# Mutating a minibinder against a PqqD family protein

Target, a PqqD family protein from Bacteroidota: MLNDESLTLETVLQKNTQNLLISEVGDELVMMDMEKGNYINLNKIGRIIWEQIENQITVIELINLLTNRFDVQKDECTKDTLEYLQKMYDQNLLSVK

Starting binder: MKILTLEELKEMAKKKMKPVIKEERERRKKAREARGGPSSLQDELLFILVPMTEEELAQAKAVQANQ

Predicted starting complex, target first:
């Protein structure tokens, strides 16, 4: 099943760990998606994003956490974070409301 | 085919992905150096997707079924 719906700033994010096997490689994650048959790597900042959504947050809340933590401009962070979240959503790593 | 343990399956995934991750980091480093600028957040966010082989997927499913 394809997840082609676009995320918005108001979207509530939640992890979807169904059919995933997760391993740590240094400060990154390597995942096995047994439904789609893929390996997935989230790099250091991707792993931080994954860990922030453990407690269910909105996209805008996540972006605010990232801009405070990494001292990046809000517009750039918003664009890059939405693109990354869309990749995660397309691979069924997110459950959204 | 012998069914791996959960820990052996995790090690298989790490061994598969470590060289792919290393190669992608080097590619990004070269691109950044050719551009001559500082890193952006886009350079720091990496999502890598690699399809499993049929044998790797069969192993993963067999391990999952034994959990």
């Amino acid at each position: 099943m394809l997840n082609d719906e676009s995320l918005t700033l108001e979207t509530v994010l939640q992890k979807n760990t169904q059919n995933l096997l997760i391993s740590e490689v240094g400060d990154e994650l390597v995942m096995m998606d047994m439904e789609k048959g893929n390996y997935i790597n989230l790099n250091k900042i991707g792993r931080i994003i994954w860990e922030q959504i453990e407690n269910q947050i909105t996209v805008i809340e996540l972006i605010n956490l990232l801009t405070n933590r990494f001292d990046v401009q809000k517009d750039e962070c918003t664009k890059d974070t939405l693109e990354y979240l869309q990749k995660m959503y397309d691979q069924n790593l997110l459950s959204v409301k | 085919m012998k069914i791996l343990t959960l820990e052996e399956l995790k090690e298989m995934a790490k061994k598969k992905m470590k060289p792919v991750i290393k190669e992608e980091r080097e590619r990004r480093k070269k691109a950044r150096e050719a551009r001559g600028g500082p890193s952006s957040l886009q350079d720091e966010l990496l999502f890598i997707l690699v399809p499993m082989t049929e044998e790797e997927l069969a192993q993963a499913k067999a391990v999952q079924a034994n959990q």

All structures and mutation effects here are computed predictions, not measurements.

## Step 1: Gln64Ala

Would Gln64Ala, in the binder's second helix, disrupt binding?

Result: No, it is predicted to enhance binding. Glutamine hydrogen-bonds to the target's Asn19 and rests against Met34. Alanine gives up that bond, keeps Met34 and adds the target's Leu21, suggesting that a small nonpolar group suits this greasy patch. This design becomes the parent.

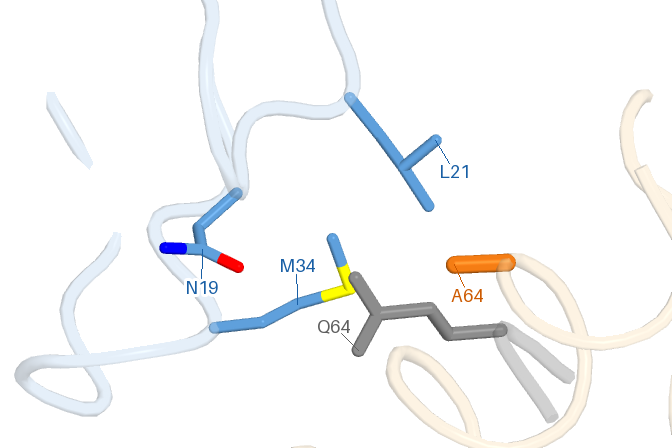
Gln64Ala beside target Asn19, Leu21 and Met34, with the old side chain gray, the new one orange and target residues blue. Throughout, dashed lines are the polar contacts of just the one model drawn; the discussion ignores those that don't recur across predictions.

## Step 2: Gln42Lys/Leu49Ser/Glu56Trp

How does Gln42Lys/Leu49Ser/Glu56Trp rate as a change to binding?

Result: Harmful, the prediction says. In the binder's loop, Lys42 gains a salt bridge to target Glu83. On its strand, Ser49 trades packing against target Asn38, Ile40 and Gln91 for a hydrogen bond to Gln91. In its second helix, Trp56 loses glutamate's hydrogen bond to target Tyr39 and only grazes the ring. The losses may outweigh the polar gains, but no single mutation can be blamed.

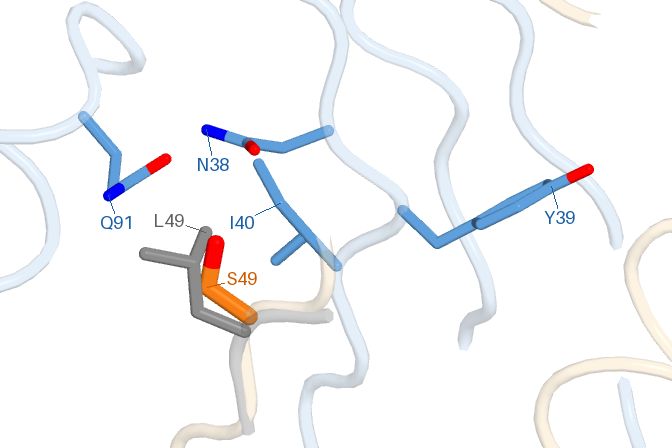
Leu49Ser with target Asn38, Tyr39, Ile40 and Gln91.

## Step 3: Ile21Val/Leu41Phe/Phe47Leu

Would Ile21Val/Leu41Phe/Phe47Leu count as affinity-maturing?

Result: Yes, predicted affinity rises. In the binder's loop, Phe41 keeps leucine's contacts with target Ile45, Cys77 and Asp80 and also reaches Leu66, Phe70 and Val72, plausibly filling a hydrophobic pocket better. Nearby, the binder's backbone gains hydrogen bonds to target Asn43 and Ile45 while losing one to Asp80.

On the strand, Leu47 still lies against target Ile40, Leu42, Tyr84, Lys87 and Met88, but releases Gln91 and Leu93. Val21, in the first helix, stays on target Asn41. The credit belongs to the set, which becomes the new parent.

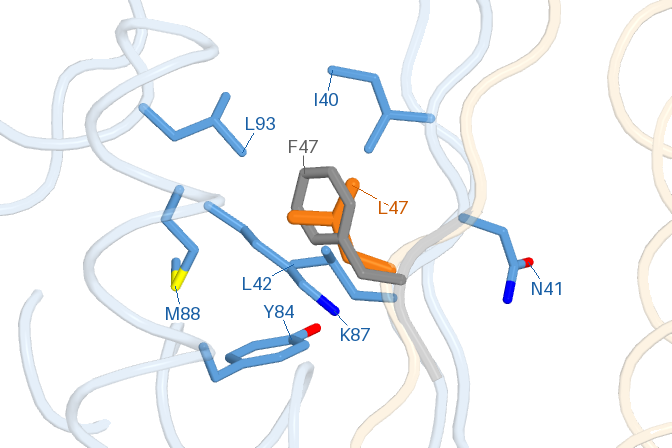
Phe47Leu among target Ile40, Leu42, Tyr84, Lys87, Met88 and Leu93.

## Step 4: Glu44Ser

Does Glu44Ser disrupt binding?

Result: No, modelled binding looks undisturbed. This loop residue loses contact with target Lys44, still touches Ile45, and swaps a backbone hydrogen bond with Ile45 for one to Asn43. The glutamate side chain seems dispensable, and the parent stays.

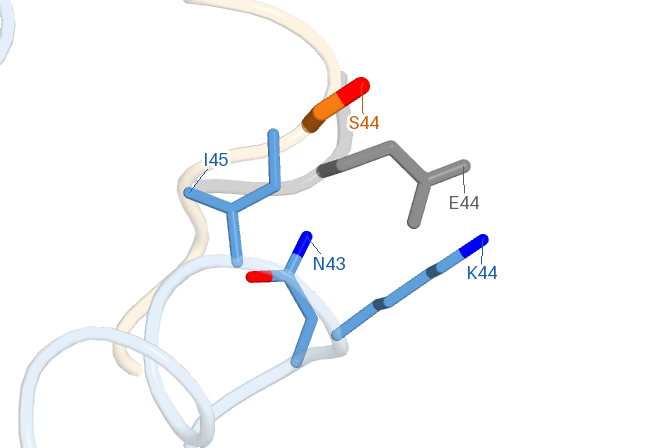
Glu44Ser beside target Asn43, Lys44 and Ile45.

## Step 5: Leu9Arg

How should we rate Leu9Arg?

Result: Very harmful to predicted binding. Leucine, in the binder's first helix, sits against target Met32. Arginine meets target Leu21 instead, and the binder's Ala64 loses its own contact there. A long, charged side chain probably fits poorly on this nonpolar surface.

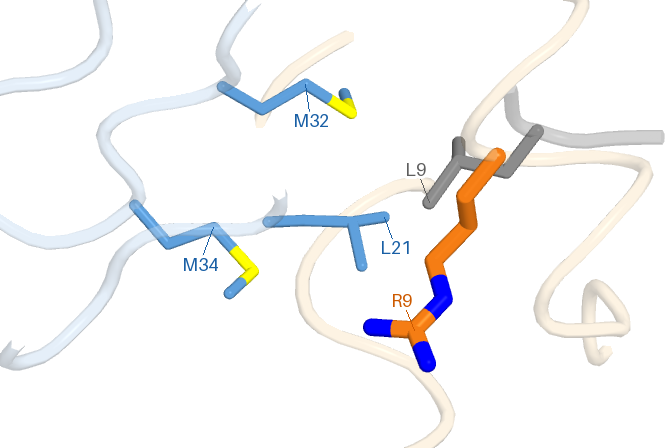
Leu9Arg near target Leu21, Met32 and Met34.

## Step 6: Ala58Leu

Does Ala58Leu mature affinity?

Result: No, computed affinity stays flat. Neither residue makes a lasting contact with the target from this spot on the second helix, so the extra bulk has nothing to grip.

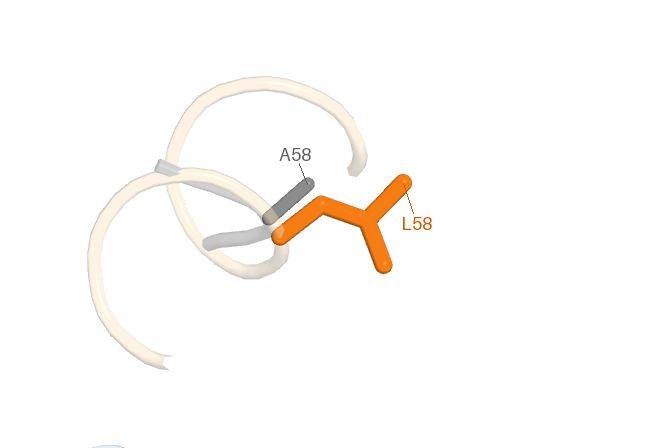
Ala58Leu, with no target residue close enough to draw.

## Step 7: Lys16Arg/Glu56Ser/Lys61Ile

Would Lys16Arg/Glu56Ser/Lys61Ile upset binding?

Result: No, predicted binding is about the same. The binder's Arg16 and Ile61 preserve contacts with target Tyr39 and Met34, respectively. Ser56 drops the hydrogen bond to Tyr39, so that bond appears nonessential, at least alongside these other mutations.

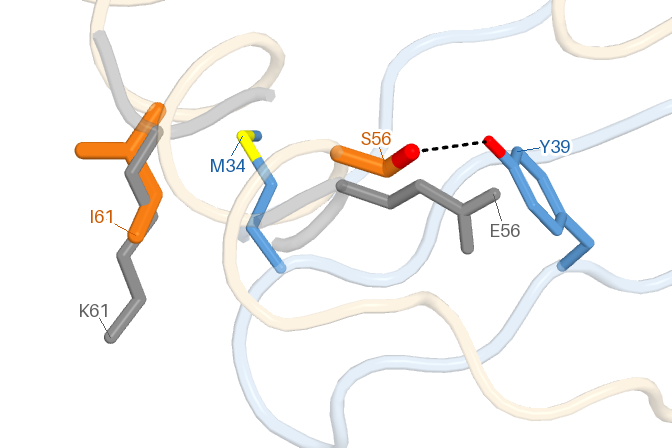
Glu56Ser and Lys61Ile with target Met34 and Tyr39.

## Step 8: Val21Ser/Ile48Leu/Leu49Asn

What is the verdict on Val21Ser/Ile48Leu/Leu49Asn?

Result: Harmful, going by the prediction. The binder's Ser21 lets go of target Asn41, and Asn49 only brushes the surface where leucine met target Asn38 and Gln91. Leu48 keeps its backbone bond to Asn41, but the binder's Val50 stops packing against target Tyr39. Looser packing around the strand is a plausible cause.

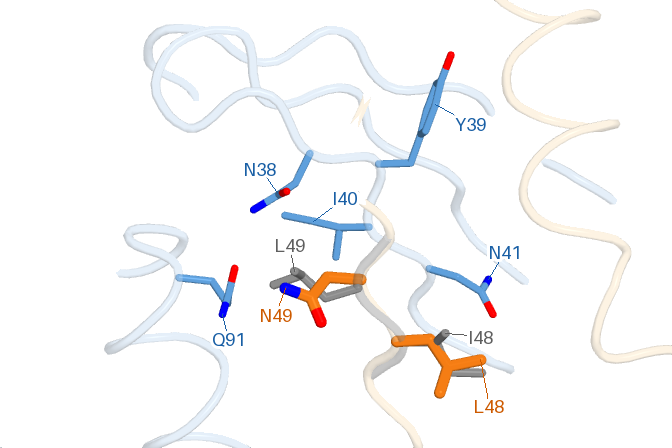
Leu49Asn and Ile48Leu along target Asn38 through Asn41 and Gln91.

## Step 9: Gln42Arg

Is Gln42Arg an affinity-maturing mutation?

Result: No, expected affinity holds level. In the binder's loop, arginine replaces a hydrogen bond to target Asp80 with salt bridges to Asp80 and Glu83. Charge pairs often gain little when water competes for them, which may apply here.

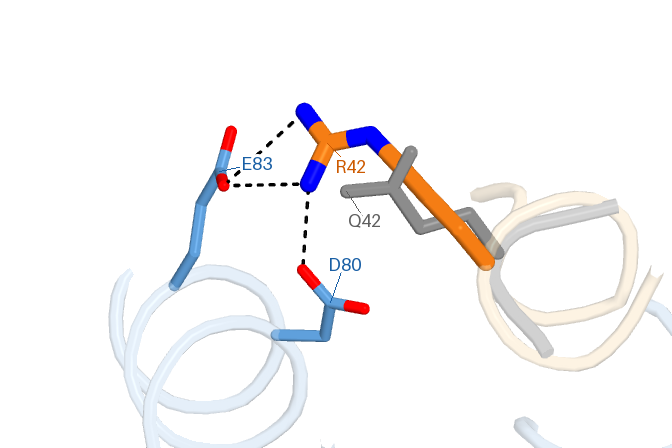
Gln42Arg with target Asp80 and Glu83.

## Step 10: Met12Phe/Ala13Phe/Leu45Lys

Would Met12Phe/Ala13Phe/Leu45Lys disrupt binding?

Result: Yes, modelled binding is severely disrupted. In the first helix, Phe12 skims target Tyr39 as methionine did. Phe13 spreads beyond target Met32 and Tyr39 onto Leu21, Ser23, Val30 and Met31, while the binder's Ala64 loses Leu21. In the loop, Lys45 abandons leucine's packing against target Ile45, Asp80 and Tyr84, along with a backbone bond to Asn43. Crowding at 13, lost hydrophobic contact at 45, or both could be responsible.

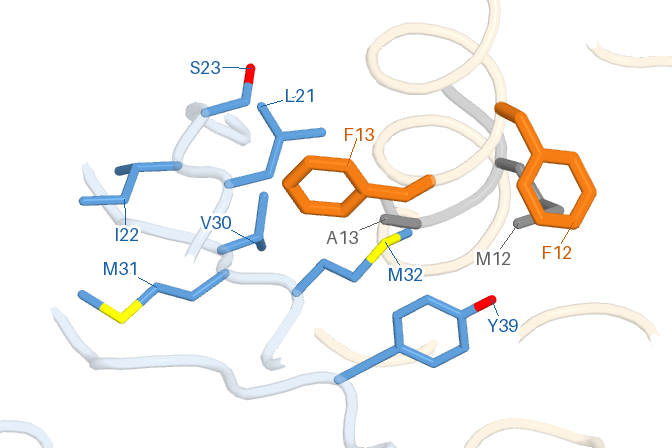
Ala13Phe and Met12Phe near target Leu21, Ser23, Val30, Met32 and Tyr39.

## Step 11: Ile48Leu/Ala60Glu/Lys61Thr

How does Ile48Leu/Ala60Glu/Lys61Thr rate?

Result: Strongly harmful to computed binding. Leu48 again keeps its backbone bond to target Asn41. In the second helix, Glu60 still touches target Met34, but the binder's Leu57, Thr61 and Ala64 all lose it, and Leu21 of the target now meets binder Leu9 rather than Ala64. A charge beside methionine may unseat the helix, though no variant isolates it.

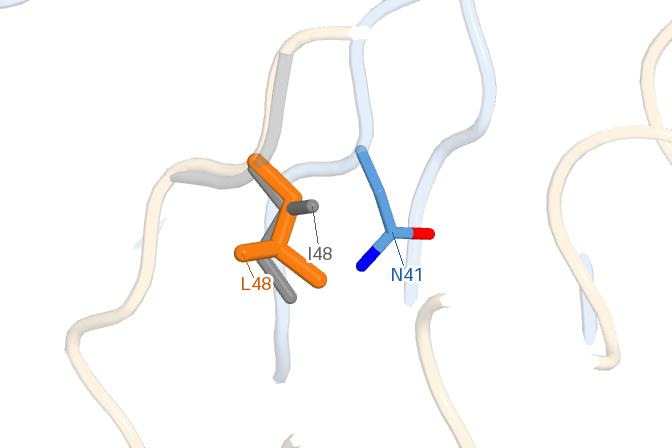
Ile48Leu beside target Asn41.

## Step 12: Lys16Arg

Does Lys16Arg alone mature affinity?

Result: No, predicted affinity is essentially unchanged. Both long, positive side chains lean from the first helix onto target Tyr39, and they seem interchangeable.

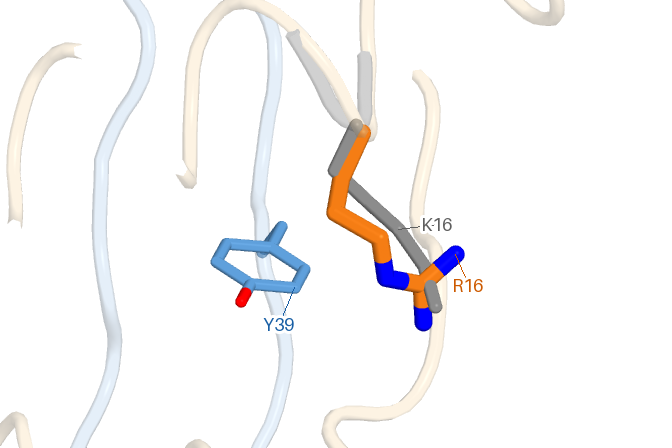
Lys16Arg beside target Tyr39.

## Step 13: Leu9Trp/Glu44Leu/Leu46His

Does Leu9Trp/Glu44Leu/Leu46His disturb binding?

Result: Yes, predicted binding falls sharply. The binder's Trp9 touches target Leu21 as well as Met32, and His46 keeps leucine's backbone bonds to target Asn43 and Tyr84. Leu44 shifts its contacts much as serine did. Binder Asp43 and Leu45 lose backbone bonds to target Asn43, while Phe41 and Gln42 gain them to target Glu76 and Asp80. These mixed changes do not explain so large a drop.

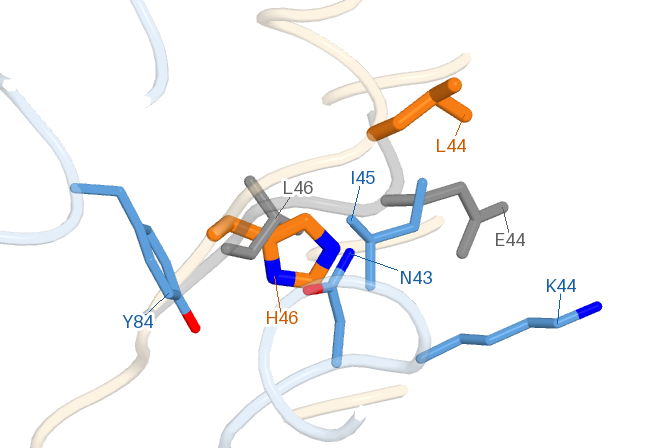
Leu46His and Glu44Leu with target Asn43, Lys44, Ile45 and Tyr84.

## Step 14: Ala60Val

Where does Ala60Val leave binding?

Result: About level, according to the prediction. Valine keeps the second helix against target Met34 and also reaches Met32. A slightly larger nonpolar group apparently fits, but brings no clear gain.

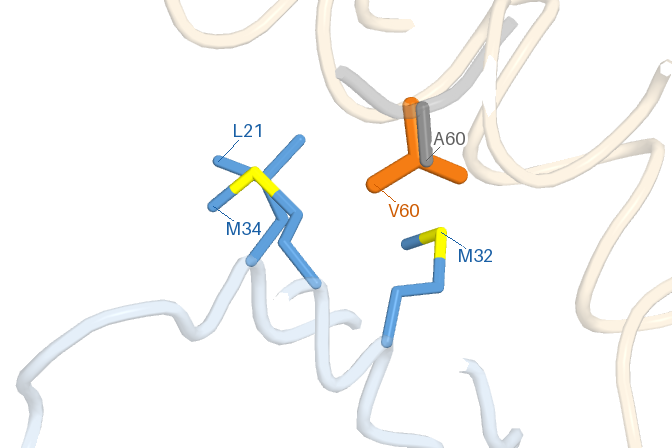
Ala60Val near target Leu21, Met32 and Met34.

## Step 15: Leu49Val

Would Leu49Val raise affinity?

Result: No, modelled affinity stays flat. Valine, a natural fit for strands, maintains leucine's contacts with target Asn38 and Gln91.

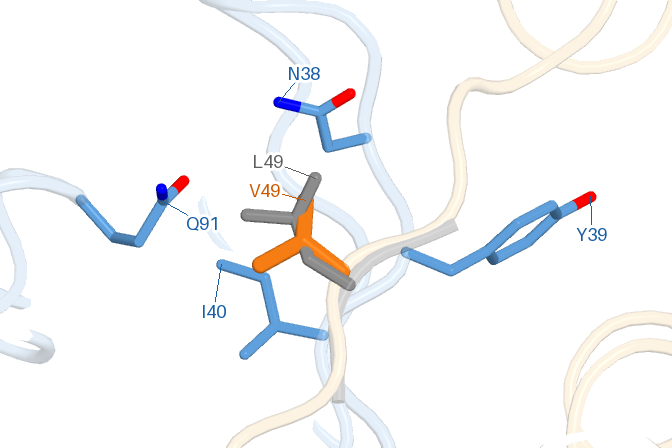
Leu49Val with target Asn38, Tyr39, Ile40 and Gln91.

## Step 16: Leu49Arg

Would Leu49Arg disrupt binding?

Result: No, binding looks intact in the prediction. Arginine loses target Gln91 but still lies against Asn38, perhaps using its hydrocarbon stem. This position evidently tolerates charge, so polarity alone is an unconvincing explanation for steps 2 and 8.

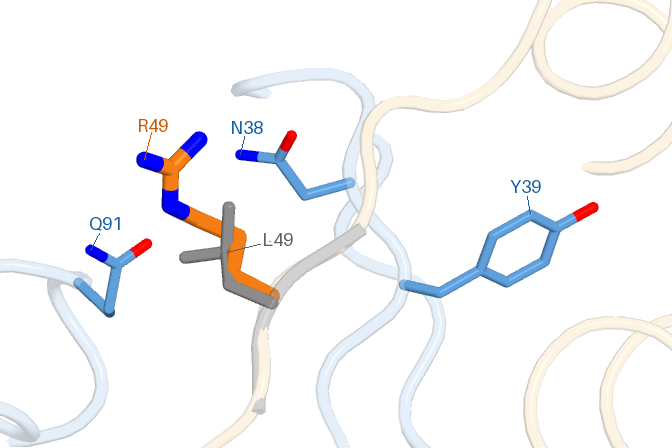
Leu49Arg with target Asn38, Tyr39 and Gln91.

## Step 17: Glu44Asp/Pro51Asn/Leu57Lys

How should we rate Glu44Asp/Pro51Asn/Leu57Lys?

Result: Harmful to expected binding. The binder's Asp44 preserves glutamate's contacts, and Asn51, like proline, makes only glancing contact from the strand. Lys57 keeps target Gly37 but loses Met34, as does binder Lys61. Target Leu21 exchanges binder Ala64 for Leu9 and Lys10. The second helix may have loosened, though the mutations cannot be judged separately.

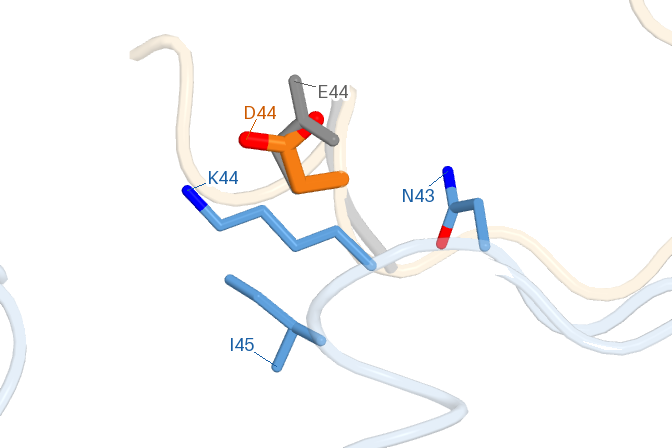
Glu44Asp beside target Asn43, Lys44 and Ile45.

## What this target wants

The best design comes from step 3 and carries Ile21Val/Leu41Phe/Phe47Leu/Gln64Ala. Its modelled interface is confident, and it is predicted to bind better than the starting design.

Final binder: MKILTLEELKEMAKKKMKPVVKEERERRKKAREARGGPSSFQDELLLILVPMTEEELAQAKAVAANQ

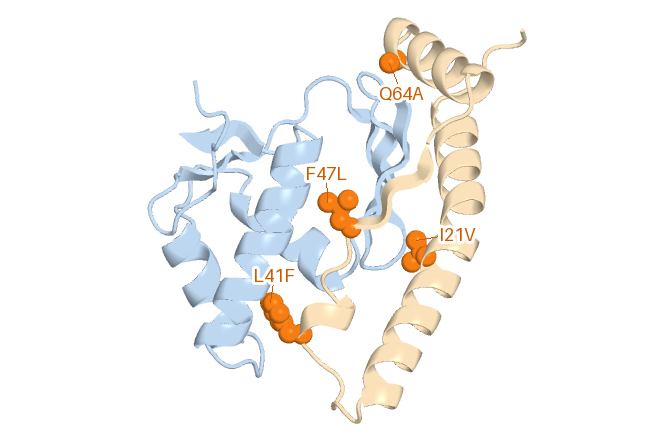
The final complex, with the target pale blue, the binder pale orange and mutated side chains as orange spheres.

The predictions favor a binder whose loop and strand hydrogen-bond through their backbone to target Gly37, Tyr39, Asn41, Asn43 and Ile45, anchored by hydrophobic side chains. Binder Phe41 occupies the pocket lined by target Ile45, Leu66, Phe70 and Val72, while Leu45 and Leu47 pack around target Tyr84.

On the target's Leu21, Met32 and Met34 patch, they favor compact nonpolar binder residues: leucine at 9 and 57, alanine at 13 and 64, and alanine or valine at 60. Binder positions 16, 42, 44, 49 and 58 accept substitutions, though neither extra salt bridges nor extra bulk improves predicted binding there.

The clearest thing to avoid is arginine at binder position 9. Charges at 45, 57 or 60, large rings at 9 or 13, short polar residues at 21 or 49, and leucine at 48 also deserve caution, although each appears only in combinations that fare worse.